Interviewer: How does an antibody grip a mostly helical surface where greasy side chains lie among charged ones? That is the problem at this site on holo-[acyl-carrier-protein] synthase from a Candidatus Calescamantes bacterium.

The target sequence is: MMVKGVGIDIIRISRVEKVYSTHGERFLKRVFSDEEIRYILRSEAKFLERVASTFSAKEAVFKTIGMKRPIIFREIEIIRKPFPSVRIYGHTKDEALRKGIHQIFVSISHDGDLCITIAIAVG

The starting Fv, with heavy (HC) and light (LC) variable domains each numbered sequentially, is: VH: QVQLQHSGGGLEQPGGSLRISCAASGFTPDTLGFSWVRQAPGKGLQWVSTILTVLGLTHYADSVRGRFTVSRDTSKNMVYLQMNSLRVEDTALYYCVKRELGSDFWGQGTLVTVSS VL: DIQMTQSPATLSVSPGETVTLSCRASQSIDSILAWYRHKAGQAPMILVSGATRLASGAPARFSGSGYGTEFTLTITSLQSEDFAVYYCLQYSVRPLTFGQGTKVEVK

This is the structural model for those sequences.
Amino acid sequence: MMVKGVGIDIIRISRVEKVYSTHGERFLKRVFSDEEIRYILRSEAKFLERVASTFSAKEAVFKTIGMKRPIIFREIEIIRKPFPSVRIYGHTKDEALRKGIHQIFVSISHDGDLCITIAIAVG
Amino acid sequence: QVQLQHSGGGLEQPGGSLRISCAASGFTPDTLGFSWVRQAPGKGLQWVSTILTVLGLTHYADSVRGRFTVSRDTSKNMVYLQMNSLRVEDTALYYCVKRELGSDFWGQGTLVTVSS
Amino acid sequence: DIQMTQSPATLSVSPGETVTLSCRASQSIDSILAWYRHKAGQAPMILVSGATRLASGAPARFSGSGYGTEFTLTITSLQSEDFAVYYCLQYSVRPLTFGQGTKVEVK
């Protein structure tokens, strides 16, 4: 397998807090799948961290594909069982396949207010 | 300004049913959900149940699972606790709690008494 | 279930004093702990969330600290409304569990 793309994203959890305070559940439903929301809501204490890490992972994955914005966030799904893995759908999947991408790996880390994700697309 | 208005409550016999409710005024987009917390006479606080706003996920303490049902009516901004198969140990002051990030708001509570 | 143990059970102090209340969890809850003040005849009031974050509307004389299993709430310069029962709450895992309370009473 060859590396087809690398993406990195960093986000402040406090910025996610502001978005959620303004838009509430509408933001969550627009960006995340039901499965992602269930993961996010498993811990009320880690709610913002999980929103931020999942959102950052979607951004990092998008960057590996090299598509034009806007991101269709619900087409990039981050699954935890228990380690993060990536599923892509729809137009985002079509573009990934067209570019020879067959698998995308992610690693997520956070410290304090910062969340960082690296994504590696391979084919 | 958030206000939580309780209604329902009262006296029931063991095995009976009662529905208590909580009207939430003042919407905030960062509301995570609502919890019921109770305090039996002379005892501390005990979590009873939670209903989350997103997906309507519900959770219950073991002592009430299968007997109590938490629900909400978003059009009326109401939260309900349906209490079936009541037991004497369910006697308590029941608080409705609006859950937010880093904070919460409590109603004044409604008394439920279960006795023969 | 995670048990929360508060100490002391009762604390007799004078107005203006600084006091520290303790809460211990039976297993690590990281920083996922809240503190409440409960005056008789009133609804509980959240003071601290996330072990250290002063809740909106809570007086600045309250501060929390701790991580893992050991937590404290410090009340600087006690006011008349601070003579009440204090509860800690872990919200890391379900079921959510409160400590048994610490009663702060006037000496």
């Amino acid at each position: 397998m060859m590396v087809k793309g690398v993406g990195i994203d960093i986000i402040r959890i406090s910025r996610v807090e502001k978005v959620y305070s303004t838009h509430g559940e509408r933001f969550l439903k627009r960006v995340f799948s039901d499965e992602e929301i269930r993961y996010i809501l498993r811990s009320e204490a880690k709610f913002l961290e999980r929103v931020a890490s999942t959102f950052s992972a979607k951004e990092a994955v998008f960057k590996t594909i090299g598509m034009k914005r806007p991101i269709i966030f619900r087409e990039i799904e981050i699954i935890r069982k228990p380690f993060p893995s990536v599923r892509i759908y729809g137009h985002t999947k079509d573009e990934a396949l067209r570019k020879g991408i067959h698998q995308i790996f992610v690693s997520i880390s956070h410290d304090g207010d910062l969340c960082i994700t690296i994504a590696i697309a391979v084919g | 300004q958030v206000q939580l208005q309780h209604s329902g409550g009262g006296l029931e016999q063991p095995g009976g049913s009662l529905r208590i409710s909580c009207a939430a005024s003042g919407f905030t987009p960062d509301t995570l959900g609502f919890s019921w917390v109770r305090q039996a006479p002379g005892k501390g606080l005990q979590w009873v149940s939670t209903i989350l706003t997103v997906l309507g996920l519900t959770h219950y303490a073991d002592s009430v699972r299968g007997r109590f049902t938490v629900s909400r009516d978003t059009s009326k901004n109401m939260v309900y606790l349906q209490m079936n198969s009541l037991r004497v140990e369910d006697t308590a002051l029941y608080y409705c709690v609006k859950r937010e990030l880093g904070s919460d708001f409590w109603g004044q509570g409604t008394l439920v008494t279960v006795s023969s | 279930d995670i048990q929360m143990t508060q100490s002391p059970a009762t604390l007799s102090v004078s107005p203006g004093e600084t006091v520290t209340l303790s809460c211990r969890a039976s297993q690590s809850i990281d920083s996922i702990l809240a503190w409440y003040r409960h005056k008789a005849g009133q609804a509980p009031m959240i003071l601290v969330s996330g072990a250290t974050r002063l809740a909106s509307g809570a007086p600045a004389r309250f501060s929390g600290s701790g991580y893992g299993t050991e937590f404290t709430l410090t009340i600087t310069s006690l006011q008349s409304e601070d003579f009440a029962v204090y509860y800690c709450l872990q919200y890391s895992v379900r079921p959510l569990t409160f400590g048994q309370g610490t009663k702060v009473e006037v000496k």

Designer: Every structure and binding outcome here is computed, not measured.

Interviewer: Which direction does predicted binding move with LC Leu96Trp?

Designer: Upward. Leu96, in CDR-L3, has no stable target contact, while tryptophan rests against target Glu44. The larger ring probably bridges a gap. This variant becomes the incumbent, the best design so far.

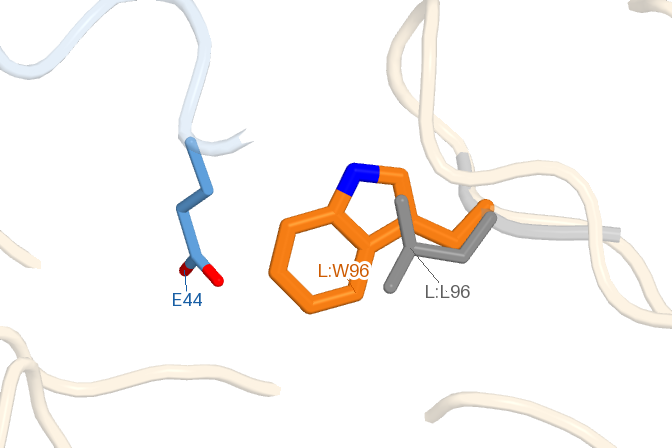
LC Leu96Trp beside target Glu44, with the old side chain gray, the new one orange and target residues blue. Here and below, any dashes link polar atoms that lie close in one sampled model; the text follows the consensus of the predictions, so the two can differ.

Interviewer: Does HC Val54Ile make the modelled binder stickier?

Designer: No, far less sticky. Val54, in CDR-H2, lies against target Glu25, Lys29 and Ile37. With isoleucine, no reliable binding arrangement emerges, so contacts cannot explain why one extra carbon costs so much.

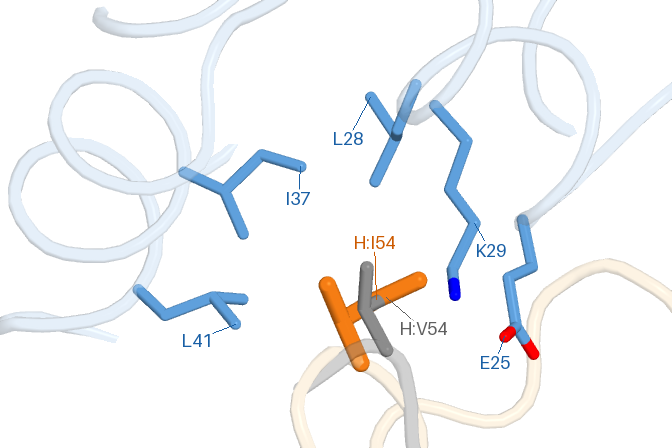
HC Val54Ile with target Glu25, Leu28, Lys29, Ile37 and Leu41.

Interviewer: Is HC Leu55Val predicted to be the better binder?

Designer: No, far worse. Leu55 covers target Asp34, Ile37 and Arg38 along a helix, and the valine variant cannot be placed confidently. The shorter side chain may fit that surface poorly.

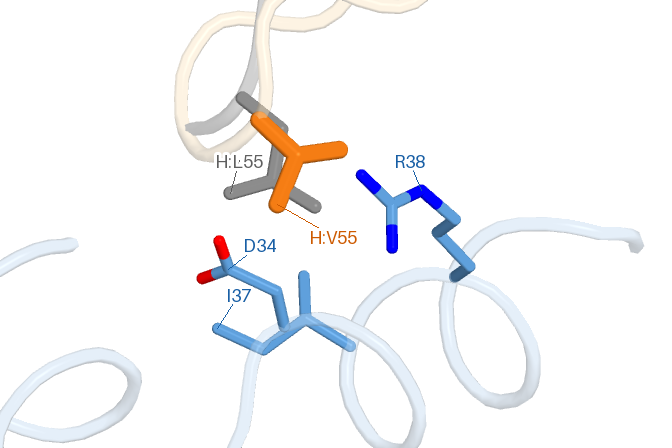
HC Leu55Val with target Asp34, Ile37 and Arg38.

Interviewer: Say what LC Val93Phe does to the interaction.

Designer: It loosens the predicted interaction. Neither residue at this CDR-L3 position touches the target consistently, so the cause is unclear.

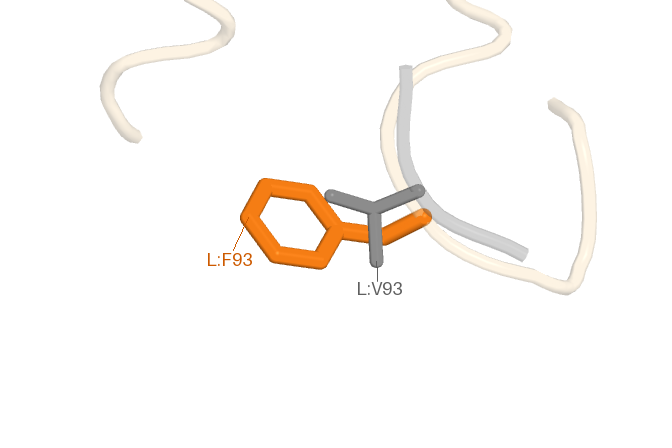
LC Val93Phe, with no target residue near enough to draw.

Interviewer: Does HC Asp30Ser with LC Ala55Gln/Tyr91Glu/Arg94Pro sacrifice binding strength?

Designer: Yes, predicted strength falls. HC Ser30 keeps target Tyr20 but loses Ser21, and LC position 55 stays out of contact. LC Glu91 trades tyrosine's contact with target Ala45 for a like charge near Glu44. LC Pro94 cannot make arginine's hydrogen bond to the target Arg42 backbone. LC Trp96 also leaves target Glu44, which HC Leu32 now touches. No single edit can be blamed.

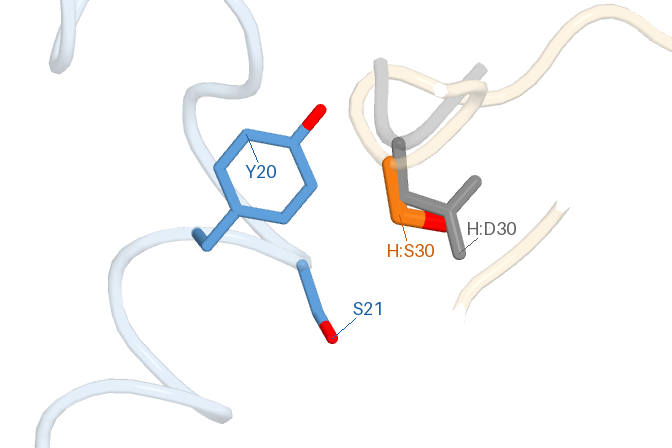
HC Asp30Ser with target Tyr20 and Ser21.

Interviewer: I only have budget for variants that improve binding. Does HC Val54Tyr/Leu57Trp with LC Tyr91Met/Ser92Leu qualify?

Designer: It doesn't; predicted binding drops sharply. In the incumbent, HC Val54 and Leu57 meet the target's helices, the latter at Arg38 and Leu41. LC Tyr91 touches target Ala45, and LC Ser92 has no steady partner. The variant has no dependable placement. Two large rings might crowd CDR-H2, but the LC edits could also contribute.

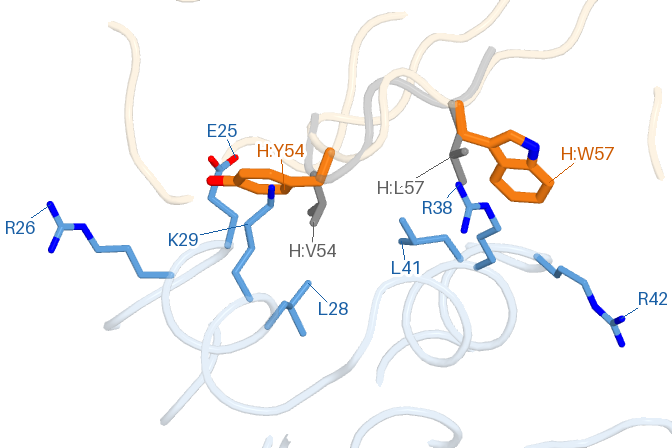
HC Val54Tyr/Leu57Trp laid onto the earlier design's pose, near target Glu25, Lys29, Arg38 and Leu41.

Interviewer: Which way does predicted binding move with HC Leu55Phe?

Designer: Steeply downward. Leucine's contacts with target Asp34, Ile37 and Arg38 give way to an uncertain pose. Since both smaller valine and larger phenylalanine fare badly, I infer that shape matters here beyond greasiness.

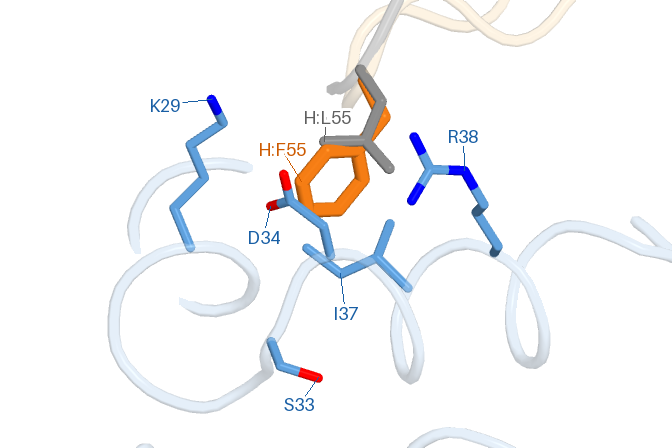
HC Leu55Phe laid onto the earlier design's pose, near target Asp34, Ile37 and Arg38.

Interviewer: Does LC Arg94Glu make the binder stickier?

Designer: No, less sticky in the prediction. Arginine can donate a hydrogen bond to the target Arg42 backbone, and glutamate loses that link. LC Trp96 also leaves target Glu44. Two gains, HC Leu32 against target Glu44 and an LC Arg53 salt bridge to target Glu17, apparently fail to compensate.

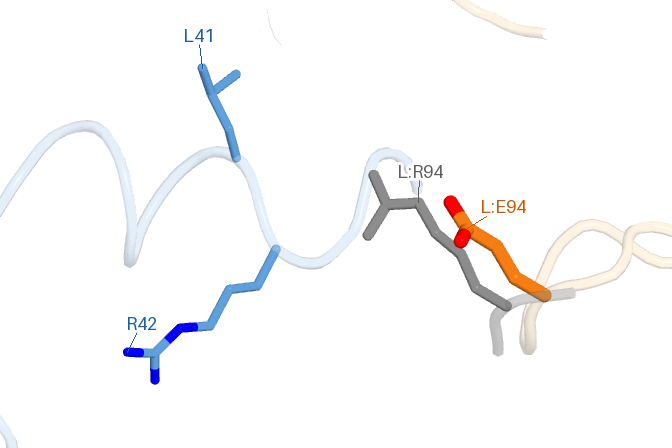
LC Arg94Glu with target Leu41 and Arg42.

Interviewer: Is HC Asp30Asn with LC Ile32Phe/Tyr91Lys/Ser92Asn predicted to bind better?

Designer: Yes, predicted better. HC Asn30, in CDR-H1, keeps target Tyr20 and Ser21 while shedding a negative charge. LC Phe32, in CDR-L1, sits on target Ala45 as isoleucine does. LC Lys91 only grazes that alanine, less than tyrosine does, and LC Asn92 newly brushes it. A more positive binder may suit the nearby target glutamates, but no edit is isolated. All four pass into the new incumbent.

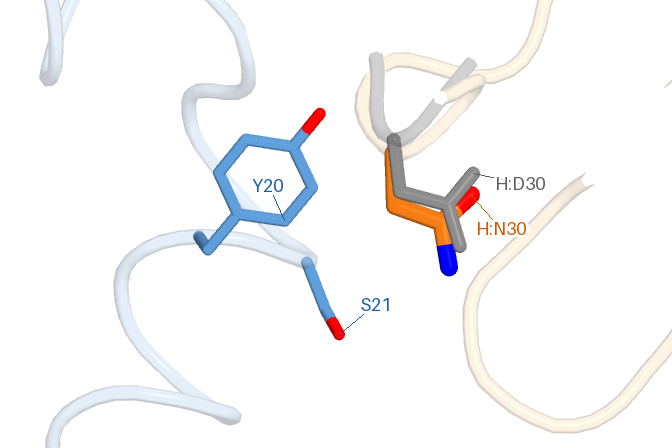
HC Asp30Asn with target Tyr20 and Ser21.

Interviewer: What does LC Asn92Arg do to the interaction?

Designer: Nothing notable; the predicted interaction holds. A glancing contact with target Ala45 gives way to a like charge near target Lys46. Perhaps these flexible side chains can avoid each other. The incumbent keeps asparagine.

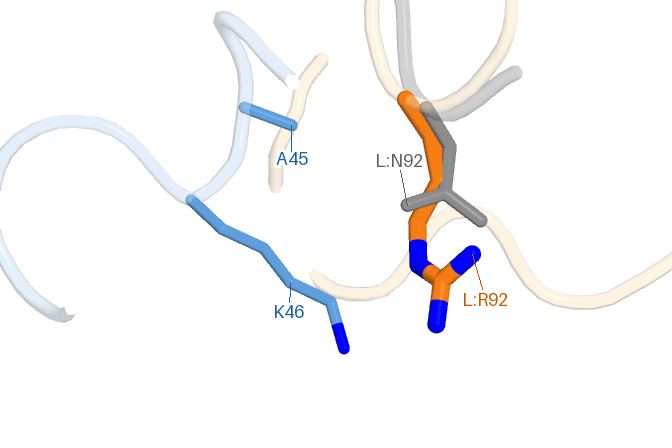
LC Asn92Arg with target Ala45 and Lys46.

Interviewer: Does LC Phe32Leu sacrifice binding strength?

Designer: Yes, some predicted strength is lost. Both residues lie on target Ala45, so the partner is unchanged. The flat ring may simply cover it better.

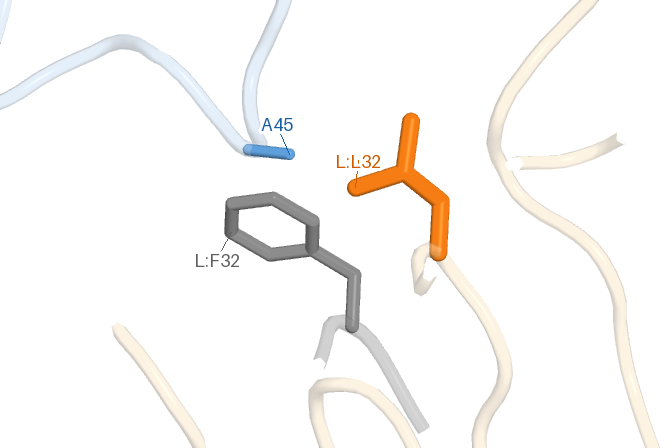
LC Phe32Leu with target Ala45.

Interviewer: On my budget, does HC Asn30Lys/Thr53Tyr/Leu101Phe with LC Phe32Met qualify?

Designer: It doesn't; predicted binding goes far down. HC Lys30 and Phe101 both lose target Tyr20, retaining Ser21 and the Phe47–Leu48 pair respectively. HC position 53 still only skims target Glu25, and LC Met32 shifts from target Ala45 to Ser43 and Lys46. LC Lys91 gains a salt bridge to target Glu44, but HC Leu57 loses target Leu41, LC Arg94 its backbone bond, and LC Trp96 its contact. The combination seems to unsettle the whole interface.

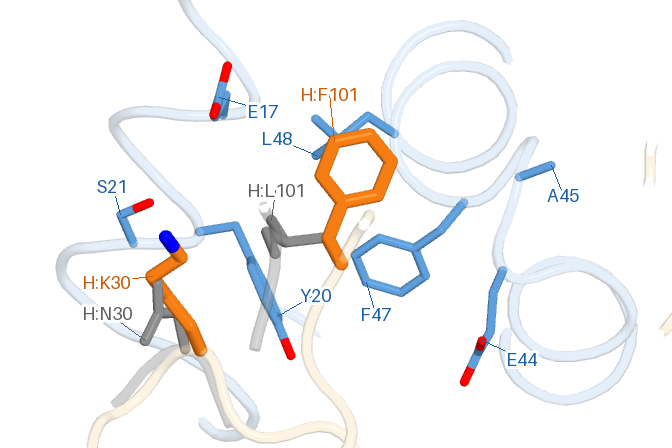
HC Leu101Phe/Asn30Lys with target Tyr20, Ser21, Phe47 and Leu48.

Interviewer: Which direction does predicted binding take with HC Leu52Tyr?

Designer: Upward. Tyrosine keeps leucine's contacts with target Leu41 and Glu44 and adds a hydrogen bond to Glu44, which HC Leu32 now touches too. A ring tipped with a hydroxyl plausibly suits a greasy residue beside an acid. This is the new incumbent.

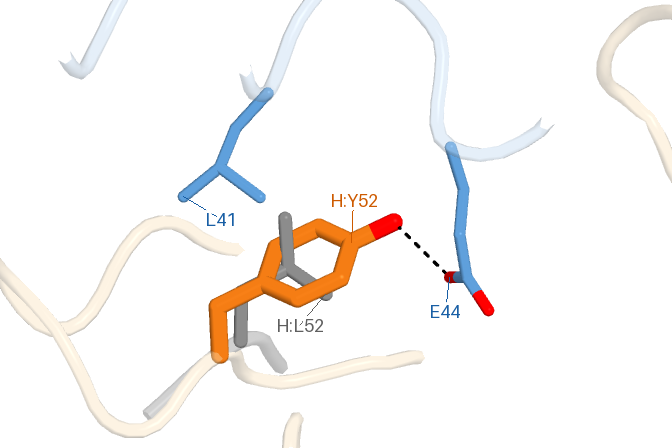
HC Leu52Tyr with target Leu41 and Glu44.

Interviewer: On this incumbent, does HC Val54Ile make the binder stickier?

Designer: No, about equally sticky as modelled. Both residues contact target Glu25, Leu28, Lys29 and Ile37. Its earlier large penalty therefore seems to depend on the surrounding design. Valine stays.

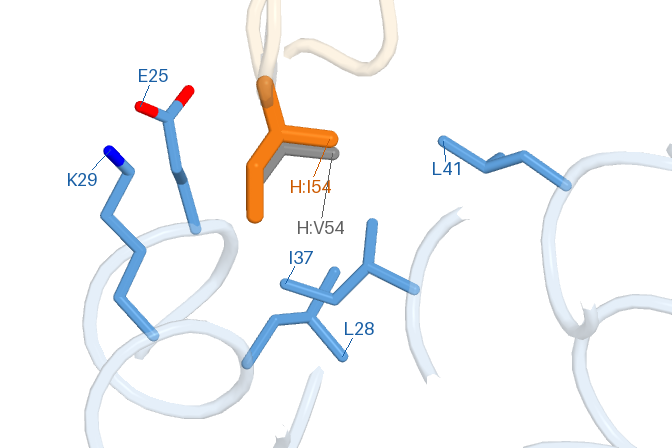
HC Val54Ile with target Glu25, Leu28, Lys29, Ile37 and Leu41.

Interviewer: Is HC Leu32Phe/Leu101Ile with LC Arg53Ile/Arg94His predicted to be the better binder?

Designer: No, far worse. HC Phe32 adds target Tyr20 and Leu41 to Glu44 and Phe47, HC Ile101 keeps leucine's partners, and HC Val54 gains target Leu41. But LC Ile53 loses the salt bridge to target Glu17, and LC His94 the bond to the target Arg42 backbone. Extra packing may not replace those polar links, though the edits' effects cannot be separated.

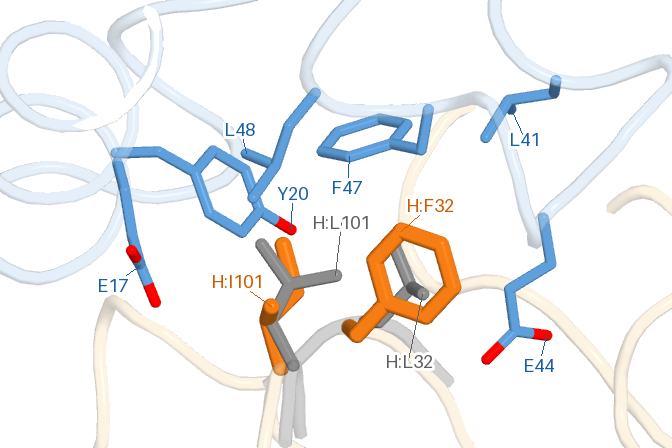
HC Leu32Phe/Leu101Ile with target Tyr20, Leu41, Glu44, Phe47 and Leu48.

Interviewer: Say what HC Leu101Lys does to the interaction.

Designer: It greatly loosens the predicted interaction. Leu101, in CDR-H3, nestles against target Tyr20, Phe47 and Leu48, whereas lysine keeps only Leu48. This hydrophobic cluster probably accommodates a charge poorly.

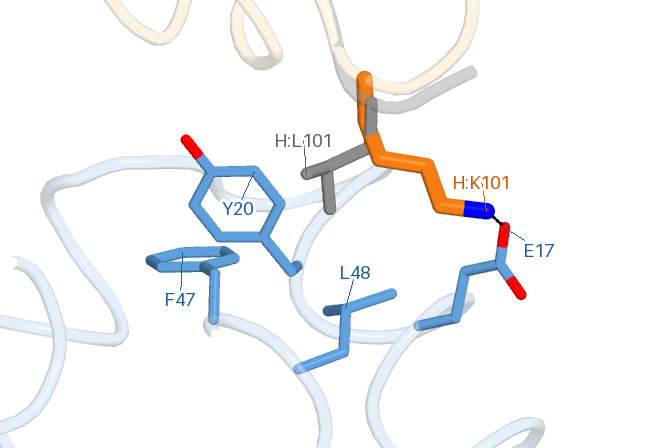
HC Leu101Lys with target Glu17, Tyr20, Phe47 and Leu48.

Interviewer: Which design is best overall?

Designer: The one carrying HC Asp30Asn/Leu52Tyr and LC Ile32Phe/Tyr91Lys/Ser92Asn/Leu96Trp. It is predicted to bind far better than the start, with a confidently modelled interface.

Its sequence is: VH: QVQLQHSGGGLEQPGGSLRISCAASGFTPNTLGFSWVRQAPGKGLQWVSTIYTVLGLTHYADSVRGRFTVSRDTSKNMVYLQMNSLRVEDTALYYCVKRELGSDFWGQGTLVTVSS VL: DIQMTQSPATLSVSPGETVTLSCRASQSIDSFLAWYRHKAGQAPMILVSGATRLASGAPARFSGSGYGTEFTLTITSLQSEDFAVYYCLQKNVRPWTFGQGTKVEVK

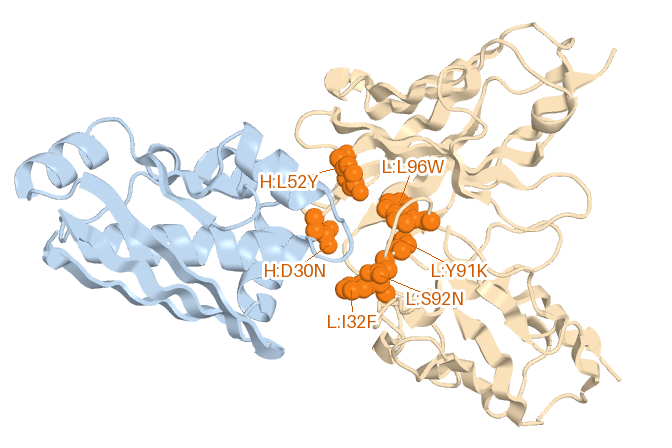
The final complex, with the target pale blue, the binder pale orange and side chains that differ from the start as orange spheres.

Interviewer: What does this target want from a binder?

Designer: The predictions favor aliphatic side chains on its helices: leucine at HC 101 against target Tyr20, Phe47 and Leu48, leucine at HC 55 against target Ile37, and valine at HC 54, where isoleucine is tolerated only in the later design. Around the target's Glu44–Ala45 loop they favor aromatics: HC Tyr52 with its hydrogen bond, LC Trp96 and LC Phe32.

They also favor keeping LC Arg94 as a donor to the target backbone. The salt bridges from HC Arg99 to target Glu44 and LC Arg53 to target Glu17 look worth preserving, though neither is tested alone. They disfavor a charge at HC 101, a smaller or bulkier residue at HC 55, phenylalanine at LC 93 and, more tentatively, an acid near target Glu44.